# Side-chain substitutions in a minibinder against a phosphoesterase

A loop proline sits at the centre of the binding site on this phosphoesterase, between the charged end of a helix and strands that carry phenylalanines and a glutamate. An 87-residue minibinder faces the site with its second and third helices. All structures and binding outcomes described here are computed, and none is measured experimentally.

Target sequence: MTRVGLISDTHGLLRPQAVSALRGCDFIVHGGDIGNAGILDALREMAPLTVVRGNNDREAWADGIAETELVAFGGVRLYAIHDLSQLDIDPQRAGVRVVVSGHSHKPKIEERGGVLYINPGSAGPRRFSLPIAVAELLIDGDAVGARIVELPV

Starting binder sequence: GKVDEALFAKLLAGAAAKLEGEEREAFEAVAIYMQAFAKEALRSKNEKKLMKRYERWIYERLGKRFSKKLLKKMIKIAKKLYKKAKQ

Here is the predicted structure of the unmutated complex.
């Protein structure tokens, strides 16, 4: 069973509670709006990292970060894009089982047409009354499940 | 040189296809980590240190499923393919 940690919208803050929640994950995906390079360095020390660029990641350290990423965990293909409204592929036709996004800061898990759409919410500074969260994706063969992990902050 | 990620992915897939049973399962699992390593290596200033970190993760994460001896064998194969994918 493969555990994939999903984190997004850190906006320059990597909370100790997020680090604790991601500990032991086999892989990490960051959905964008990272905020600084130090967060990437910290996450890369924890597990292999897939990261996409958010609309606020404009400084030089972000130049090499793609707007979209496609990664496979065994037979399960995951597509990451910061702003889901900009999705211009058909995940079903592309063989994608999981779409990870951020941007809205609203945690959400929704399955449509055999594709699991996950927004882990924001792990960064609190916005309005939105929860501070990450998510966990569990892969066992071709079985895929997810949960939102609200952080105790 | 720098690794050709597409060539490396092709070489890993080819090697996996020649394995069967537990060896194939172990190699496919190792290959996921090695492909991630290759991508990060393109931006790394100390590839040797990075490789040691990925090897540690492989043993820690896959060691409950596969013996250390089998993992060591699969890592050795993946490392040879990595060198072949570099210019």
């Amino acid at each position: 069973m493969t555990r994939v940690g999903l984190i997004s919208d850190t906006h320059g803050l990597l909370r100790p509670q997020a680090v604790s929640a991601l500990r032991g994950c086999d892989f990490i995906v960051h959905g964008g709006d990272i905020g600084n390079a130090g967060i990437l360095d910290a996450l890369r020390e924890m597990a292999p990292l897939t990261v996409v660029r958010g609309n606020n990641d404009r400084e030089a350290w972000a130049d090499g970060i793609a707007e979209t990423e496609l990664v496979a965990f065994g037979g399960v293909r995951l597509y990451a894009i910061h702003d889901l409204s900009q999705l211009d592929i058909d995940p079903q036709r592309a063989g994608v089982r999981v779409v990870v996004s951020g941007h809205s800061h609203k945690p959400k898990i929704e399955e449509r047409g055999g594709v699991l759409y996950i927004n882990p919410g924001s792990a960064g500074p609190r916005r309005f009354s939105l929860p501070i969260a990450v998510a966990e994706l569990l892969i066992d063969g071709d079985a895929v499940g997810a949960r939102i992990v609200e952080l105790p902050v | 040189g720098k690794v050709d990620e597409a060539l490396f992915a092709k070489l890993l897939a080819g090697a996996a296809a020649k394995l069967e049973g537990e060896e194939r399962e172990a190699f496919e699992a190792v290959a996921i980590y090695m492909q991630a390593f290759a991508k990060e290596a393109l931006r790394s200033k100390n590839e040797k240190k990075l490789m040691k970190r990925y090897e540690r993760w492989i043993y820690e994460r896959l060691g409950k499923r596969f013996s250390k001896k089998l993992l060591k064998k699969m890592i050795k194969i993946a490392k040879k393919l990595y060198k072949k994918a570099k210019q």

Each candidate is compared with the reference, the best design up to that point. Substituted positions always belong to the binder.

## 1. I to F at position 32 and W to Y at position 57

I32, on helix 2, lies against target F27, F73 and G74, while W57, on helix 3, covers target R44 through P48. The candidate ranks about level with the starting design, which remains the reference. F32 meets target T2 and F73, and Y57 rests on target A47 and P48 while hydrogen bonding to the backbone of R44 and A47. The substitutions may each be neutral or may offset one another.

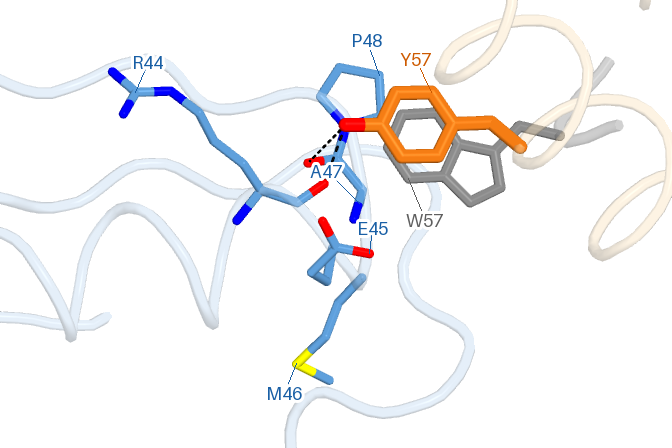
W to Y at position 57, with the old side chain gray, the new one orange and target R44 through P48 blue. The close-ups each come from a single predicted structure, whose polar contacts are dashed; the text follows the consensus of the predictions, so the two can differ.

## 2. R to P at position 43 and R to A at position 61

R43, on helix 2, sits near the like charge of target R44, and R61, on helix 3, hydrogen bonds to the backbone of target C25 and M46. Predicted affinity is much lower, and no reliable binding arrangement emerges. Proline may disturb the helix and alanine cannot replace arginine's hydrogen bonds, but the two effects are not separated.

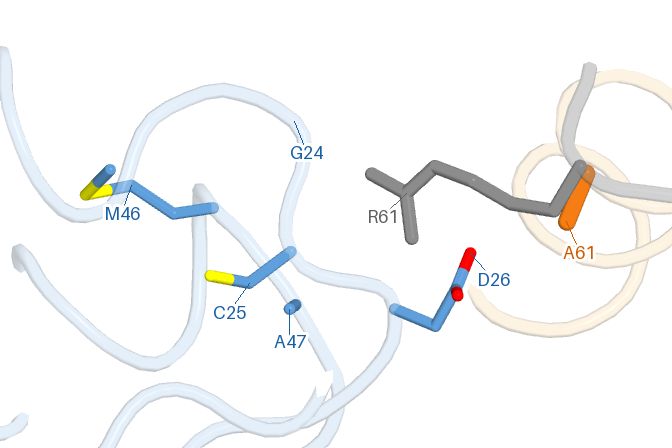
R to A at position 61, with target G24 through D26, M46 and A47.

## 3. K to N at position 39

K39, on helix 2, forms a salt bridge with target E69. This candidate ranks far lower. N39 makes no lasting contact, and binder A36 loses its packing against target P48. Asparagine, shorter and uncharged, is probably unable to engage the glutamate.

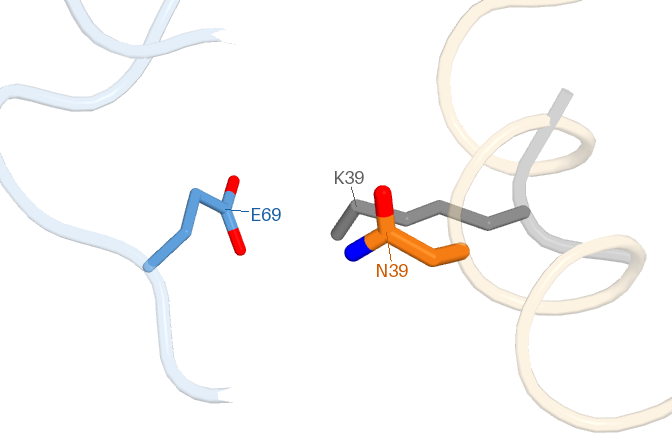
K to N at position 39, with target E69.

## 4. W to F at position 57

W57 spans target R44 through P48, where the helix gives way to a loop. Predicted affinity is higher, and the candidate becomes the reference. F57 covers target E45 through P48, and new salt bridges join binder E40 to target R44 and binder R56 to target E45. The smaller ring may preserve the packing while letting nearby charges pair.

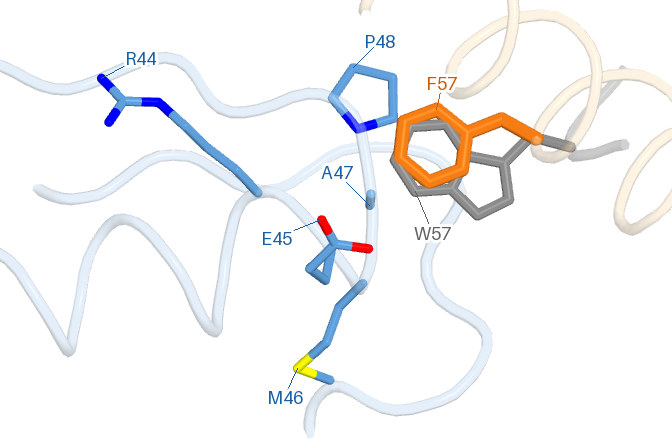
W to F at position 57, with target R44 through P48.

## 5. Y to Q at position 33 and R to K at position 56

Y33, on helix 2, hydrogen bonds to target D26 and lies against F27 and P48, while R56, on helix 3, pairs with target E45. The result ranks much lower, with no dependable placement on the target. Since lysine keeps the charge, loss of the aromatic ring is the likelier cause, though neither substitution is isolated.

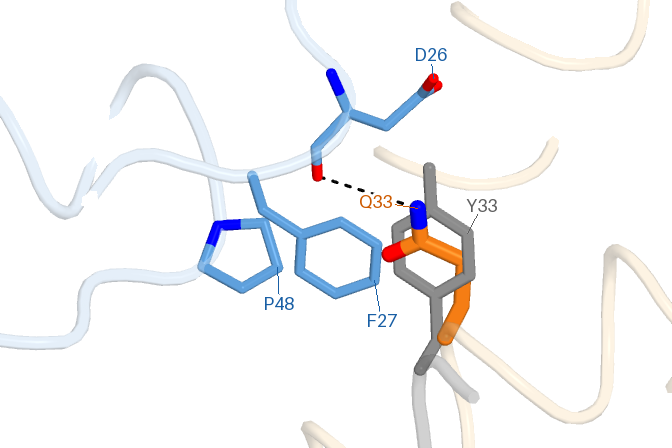
Y to Q at position 33, with target D26, F27 and P48.

## 6. Y to W at position 33

Y33 offers a hydrogen bond to target D26 and its ring to target F27 and P48. With tryptophan, predicted affinity is lower. W33 touches the same residues but lacks the hydrogen bond, which suggests that extra aromatic surface does not replace the tyrosine hydroxyl.

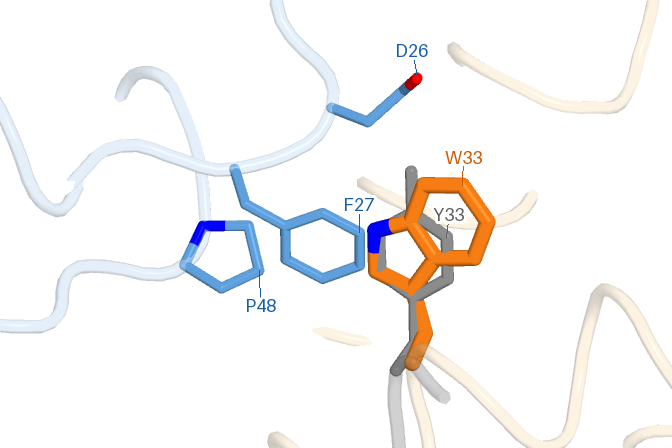
Y to W at position 33, with target D26, F27 and P48.

## 7. R to S at position 61

In the current reference, R61 rests against G24 in a target loop. The candidate ranks far lower. S61 hydrogen bonds to target D26, but the salt bridges from binder K39 and E40 to target E69 and R44 disappear. Shortening this side chain may shift how the whole binder sits.

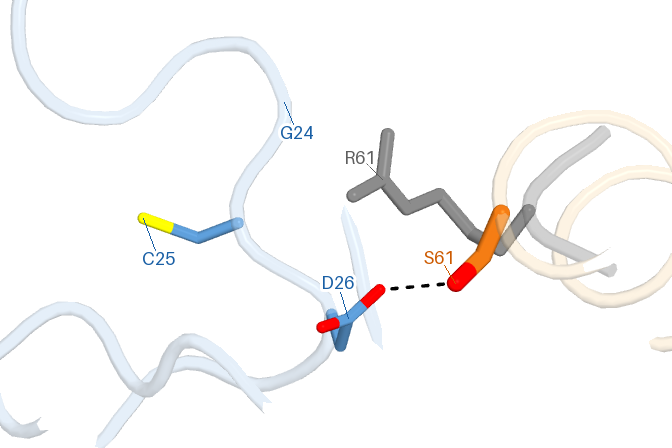
R to S at position 61, with target G24, C25 and D26.

## 8. R to T at position 53

R53, on helix 3, forms a salt bridge with target E45. The substitution gives a lower predicted affinity. T53 has no persistent partner on the target, so the lost charge pair is the simplest explanation.

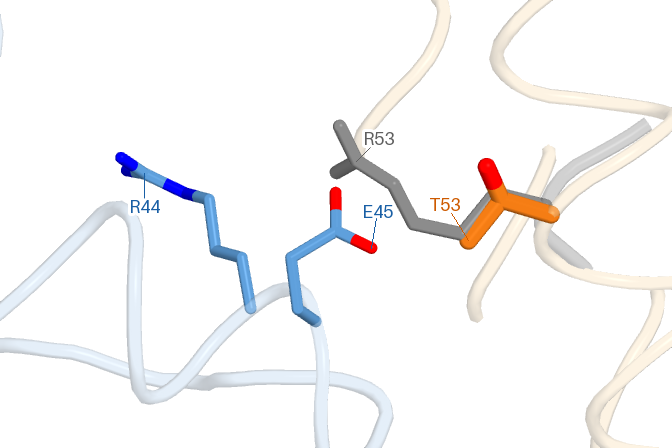
R to T at position 53, with target R44 and E45.

## 9. R to H at position 61

R61 contacts target G24. The histidine candidate ranks lower than the reference. H61 lies against target D26 and A47 and hydrogen bonds to the M46 backbone, while binder E40 loses its salt bridge to target R44. Histidine may fill part of arginine's polar role, which would explain a smaller penalty than with serine.

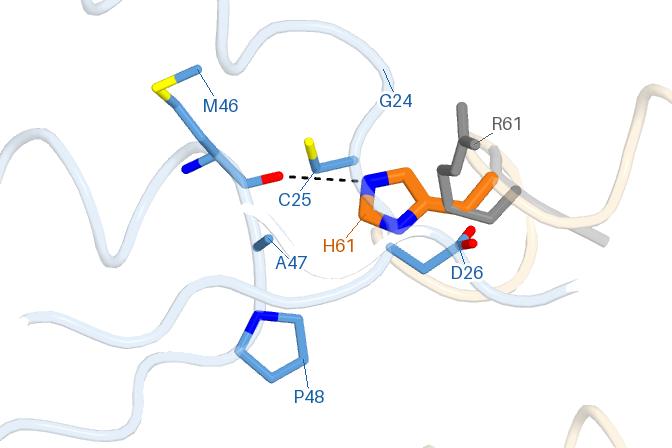
R to H at position 61, with target G24 through D26 and M46 through P48.

## 10. Y to E at position 33 and R to H at position 61

Y33 engages target D26, F27 and P48, and R61 meets target G24. Predicted affinity is far lower, and the bound arrangement is uncertain. The drop exceeds that for histidine alone, implicating E33, which removes the ring and probably brings a negative charge near target D26.

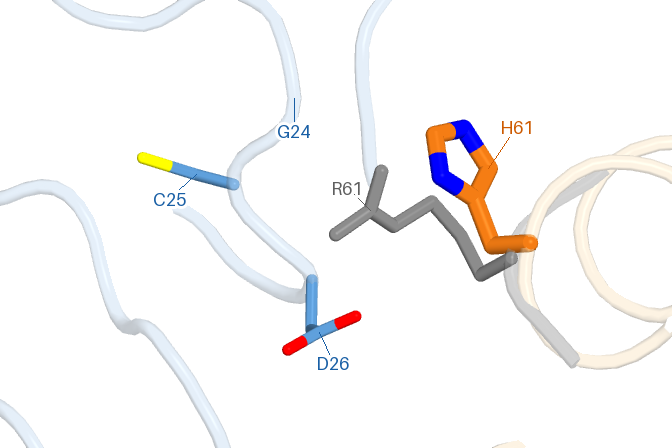
R to H at position 61, with the candidate overlaid on the reference pose beside target G24, C25 and D26.

## 11. F to D at position 57

F57 covers target E45 through P48. This design ranks much lower. D57 holds no stable contact, binder Y33 loses target D26 and F27, and binder R53 loses target E45, although binder R43 now touches target G64. A small acid probably suits neither the nonpolar surface nor the neighbouring glutamate.

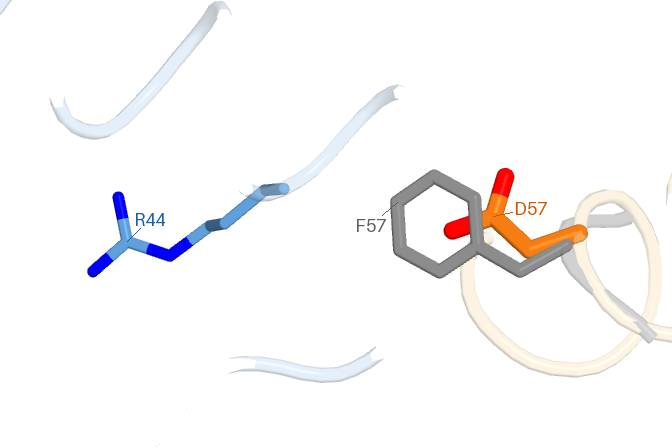
F to D at position 57, with the earlier binder overlaid on the new pose beside target R44.

## 12. K to V at position 39

K39 pairs with E69 on a target strand. Valine leaves predicted affinity much lower. V39 only grazes target E69 and V71. Together with the asparagine result, this points to a need for length and positive charge.

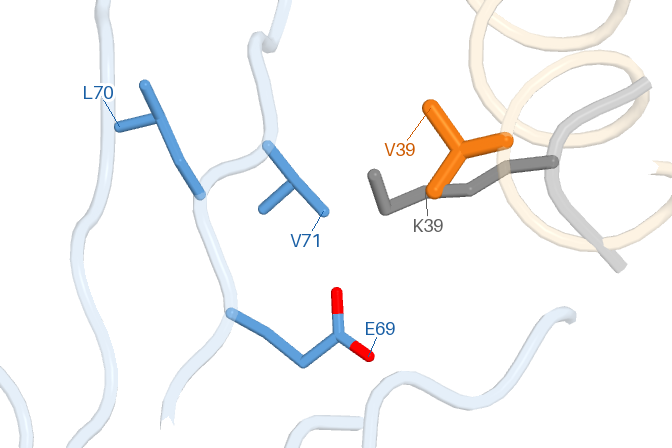
K to V at position 39, with target E69, L70 and V71.

## 13. F to K at position 57

The F57 ring lies across target E45, M46, A47 and P48. The candidate ranks far lower and has no well-defined position on the target. Both an acid and a base fare poorly here, so aromatic packing appears to matter more than complementing the charge of target E45.

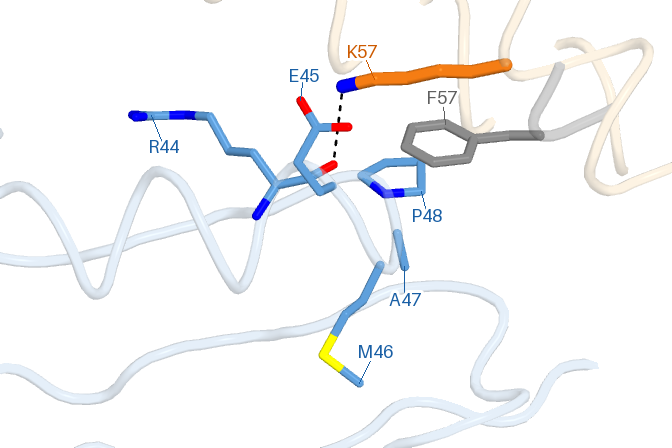
F to K at position 57, with target R44 through P48.

## 14. R to L at position 61

R61 reaches the target loop at G24. Predicted affinity is much lower with leucine, and the complex cannot be modelled reliably. Hydrophobic bulk seems a poor replacement for a long side chain that can donate hydrogen bonds.

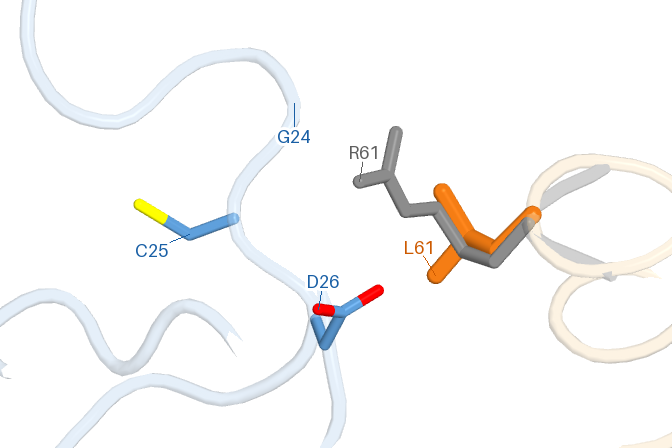
R to L at position 61, with the candidate overlaid on the reference pose beside target G24, C25 and D26.

## 15. K to Y at position 39 and E to Y at position 40

K39 and E40, neighbours on helix 2, form salt bridges with target E69 and R44, respectively. The double substitution ranks far lower, leaving the binder's placement unresolved. Earlier results suggest that losing K39 could suffice, so the contribution of position 40 remains unknown.

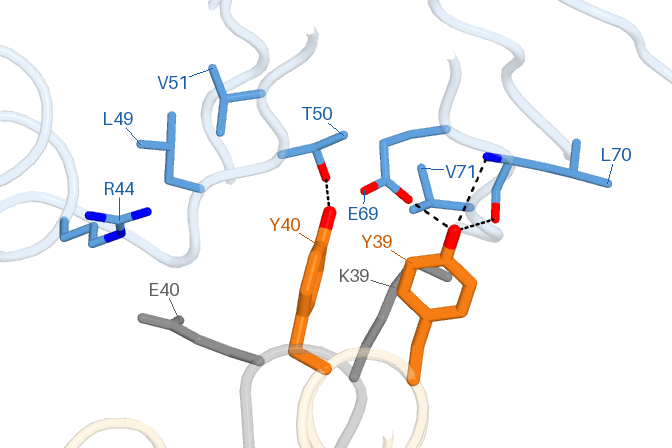
K to Y at position 39 and E to Y at position 40, with target R44, L49 through V51 and E69 through V71.

## 16. A to S at position 36 and R to K at position 43

On helix 2 of the reference, A36 lightly brushes target F27 and P48, and R43 forms a salt bridge with target E69. The candidate ranks higher, and both substitutions pass into the reference. S36 makes the same light contacts, and K43 keeps the salt bridge. The contacts do not explain the gain, and neither substitution can be credited alone.

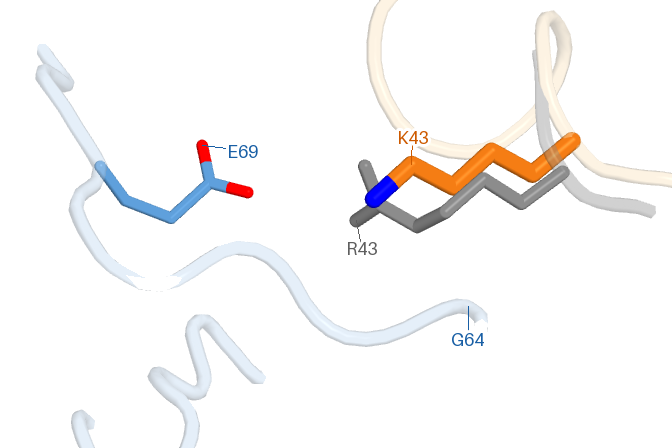
R to K at position 43, with target G64 and E69.

## 17. L to M at position 19

L19 lies in a binder loop and has no sustained contact with the target. Predicted affinity is essentially unchanged, and the reference keeps leucine. M19 also stays clear of the target, which probably accounts for the neutral result.

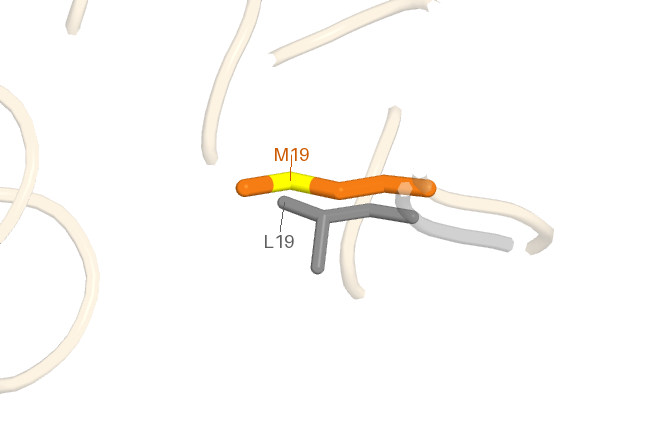
L to M at position 19, with no target residue near enough to be drawn.

## 18. R to S at position 61

R61 still touches target G24 in the reference carrying S36 and K43. The candidate ranks much lower, as in the earlier background, and this time no trustworthy pose emerges. The preference for arginine appears to persist despite the changes on helix 2.

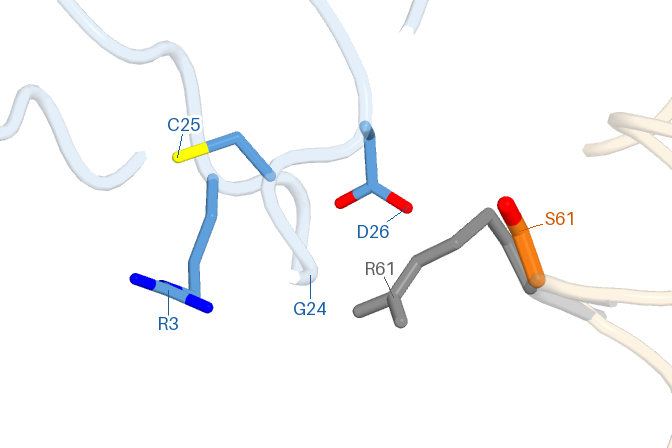
R to S at position 61, with the candidate overlaid on the reference pose beside target R3 and G24 through D26.

## 19. I to M at position 32

I32 occupies the nonpolar patch formed by target F27, F73 and G74. Predicted affinity is higher, making this candidate the reference. M32 touches the same residues, so no new partner explains the gain. Its flexible, unbranched side chain may fit the aromatic rings more closely.

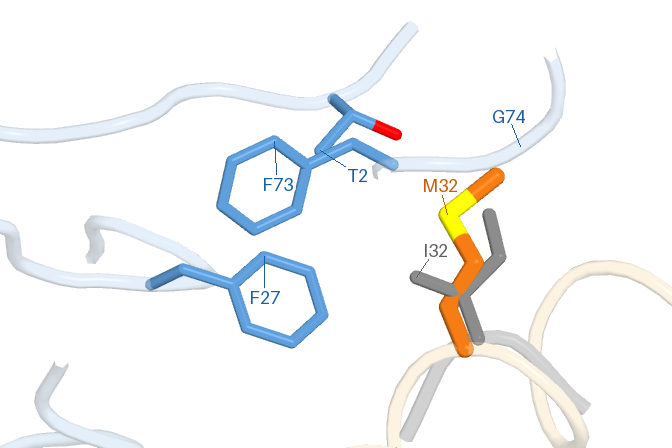
I to M at position 32, with target T2, F27, F73 and G74.

## The final design and what the target favors

Candidate 19 is the best design overall. It carries M32, S36, K43 and F57, ranks far higher than the starting design, and has a confidently predicted interface.

Final binder sequence: GKVDEALFAKLLAGAAAKLEGEEREAFEAVAMYMQSFAKEALKSKNEKKLMKRYERFIYERLGKRFSKKLLKKMIKIAKKLYKKAKQ

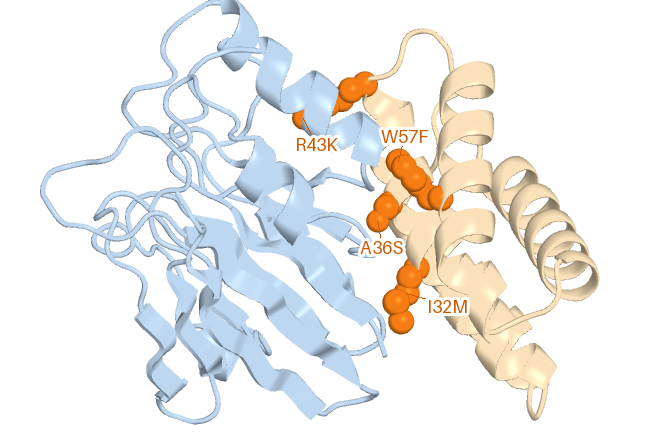
The whole final complex, with the target pale blue, the binder pale orange and side chains that differ from the start shown as orange spheres.

The predictions favor an aromatic core around target P48, supplied by binder Y33, Y54 and F57, although Y54 is never varied. At position 57, phenylalanine is preferred to tryptophan. At position 33, tyrosine combines ring packing with a hydrogen bond to target D26. Beside this core, the flexible nonpolar M32 suits target F27, F73 and G74.

Around the core, the predictions favor long, positively charged side chains. Binder K39 pairs with target E69, and binder R53 and R56 pair with target E45. Binder R61 outranks every replacement tried, and in the final model it rests on target G24 and hydrogen bonds to the backbone of C25 and M46. Binder S36 and K43 are supported only as a pair.

The substitutions to avoid, on these predictions, are those that put a charge at position 57, remove the ring or hydroxyl at position 33, neutralize position 39 or 53, or shorten the side chain at position 61.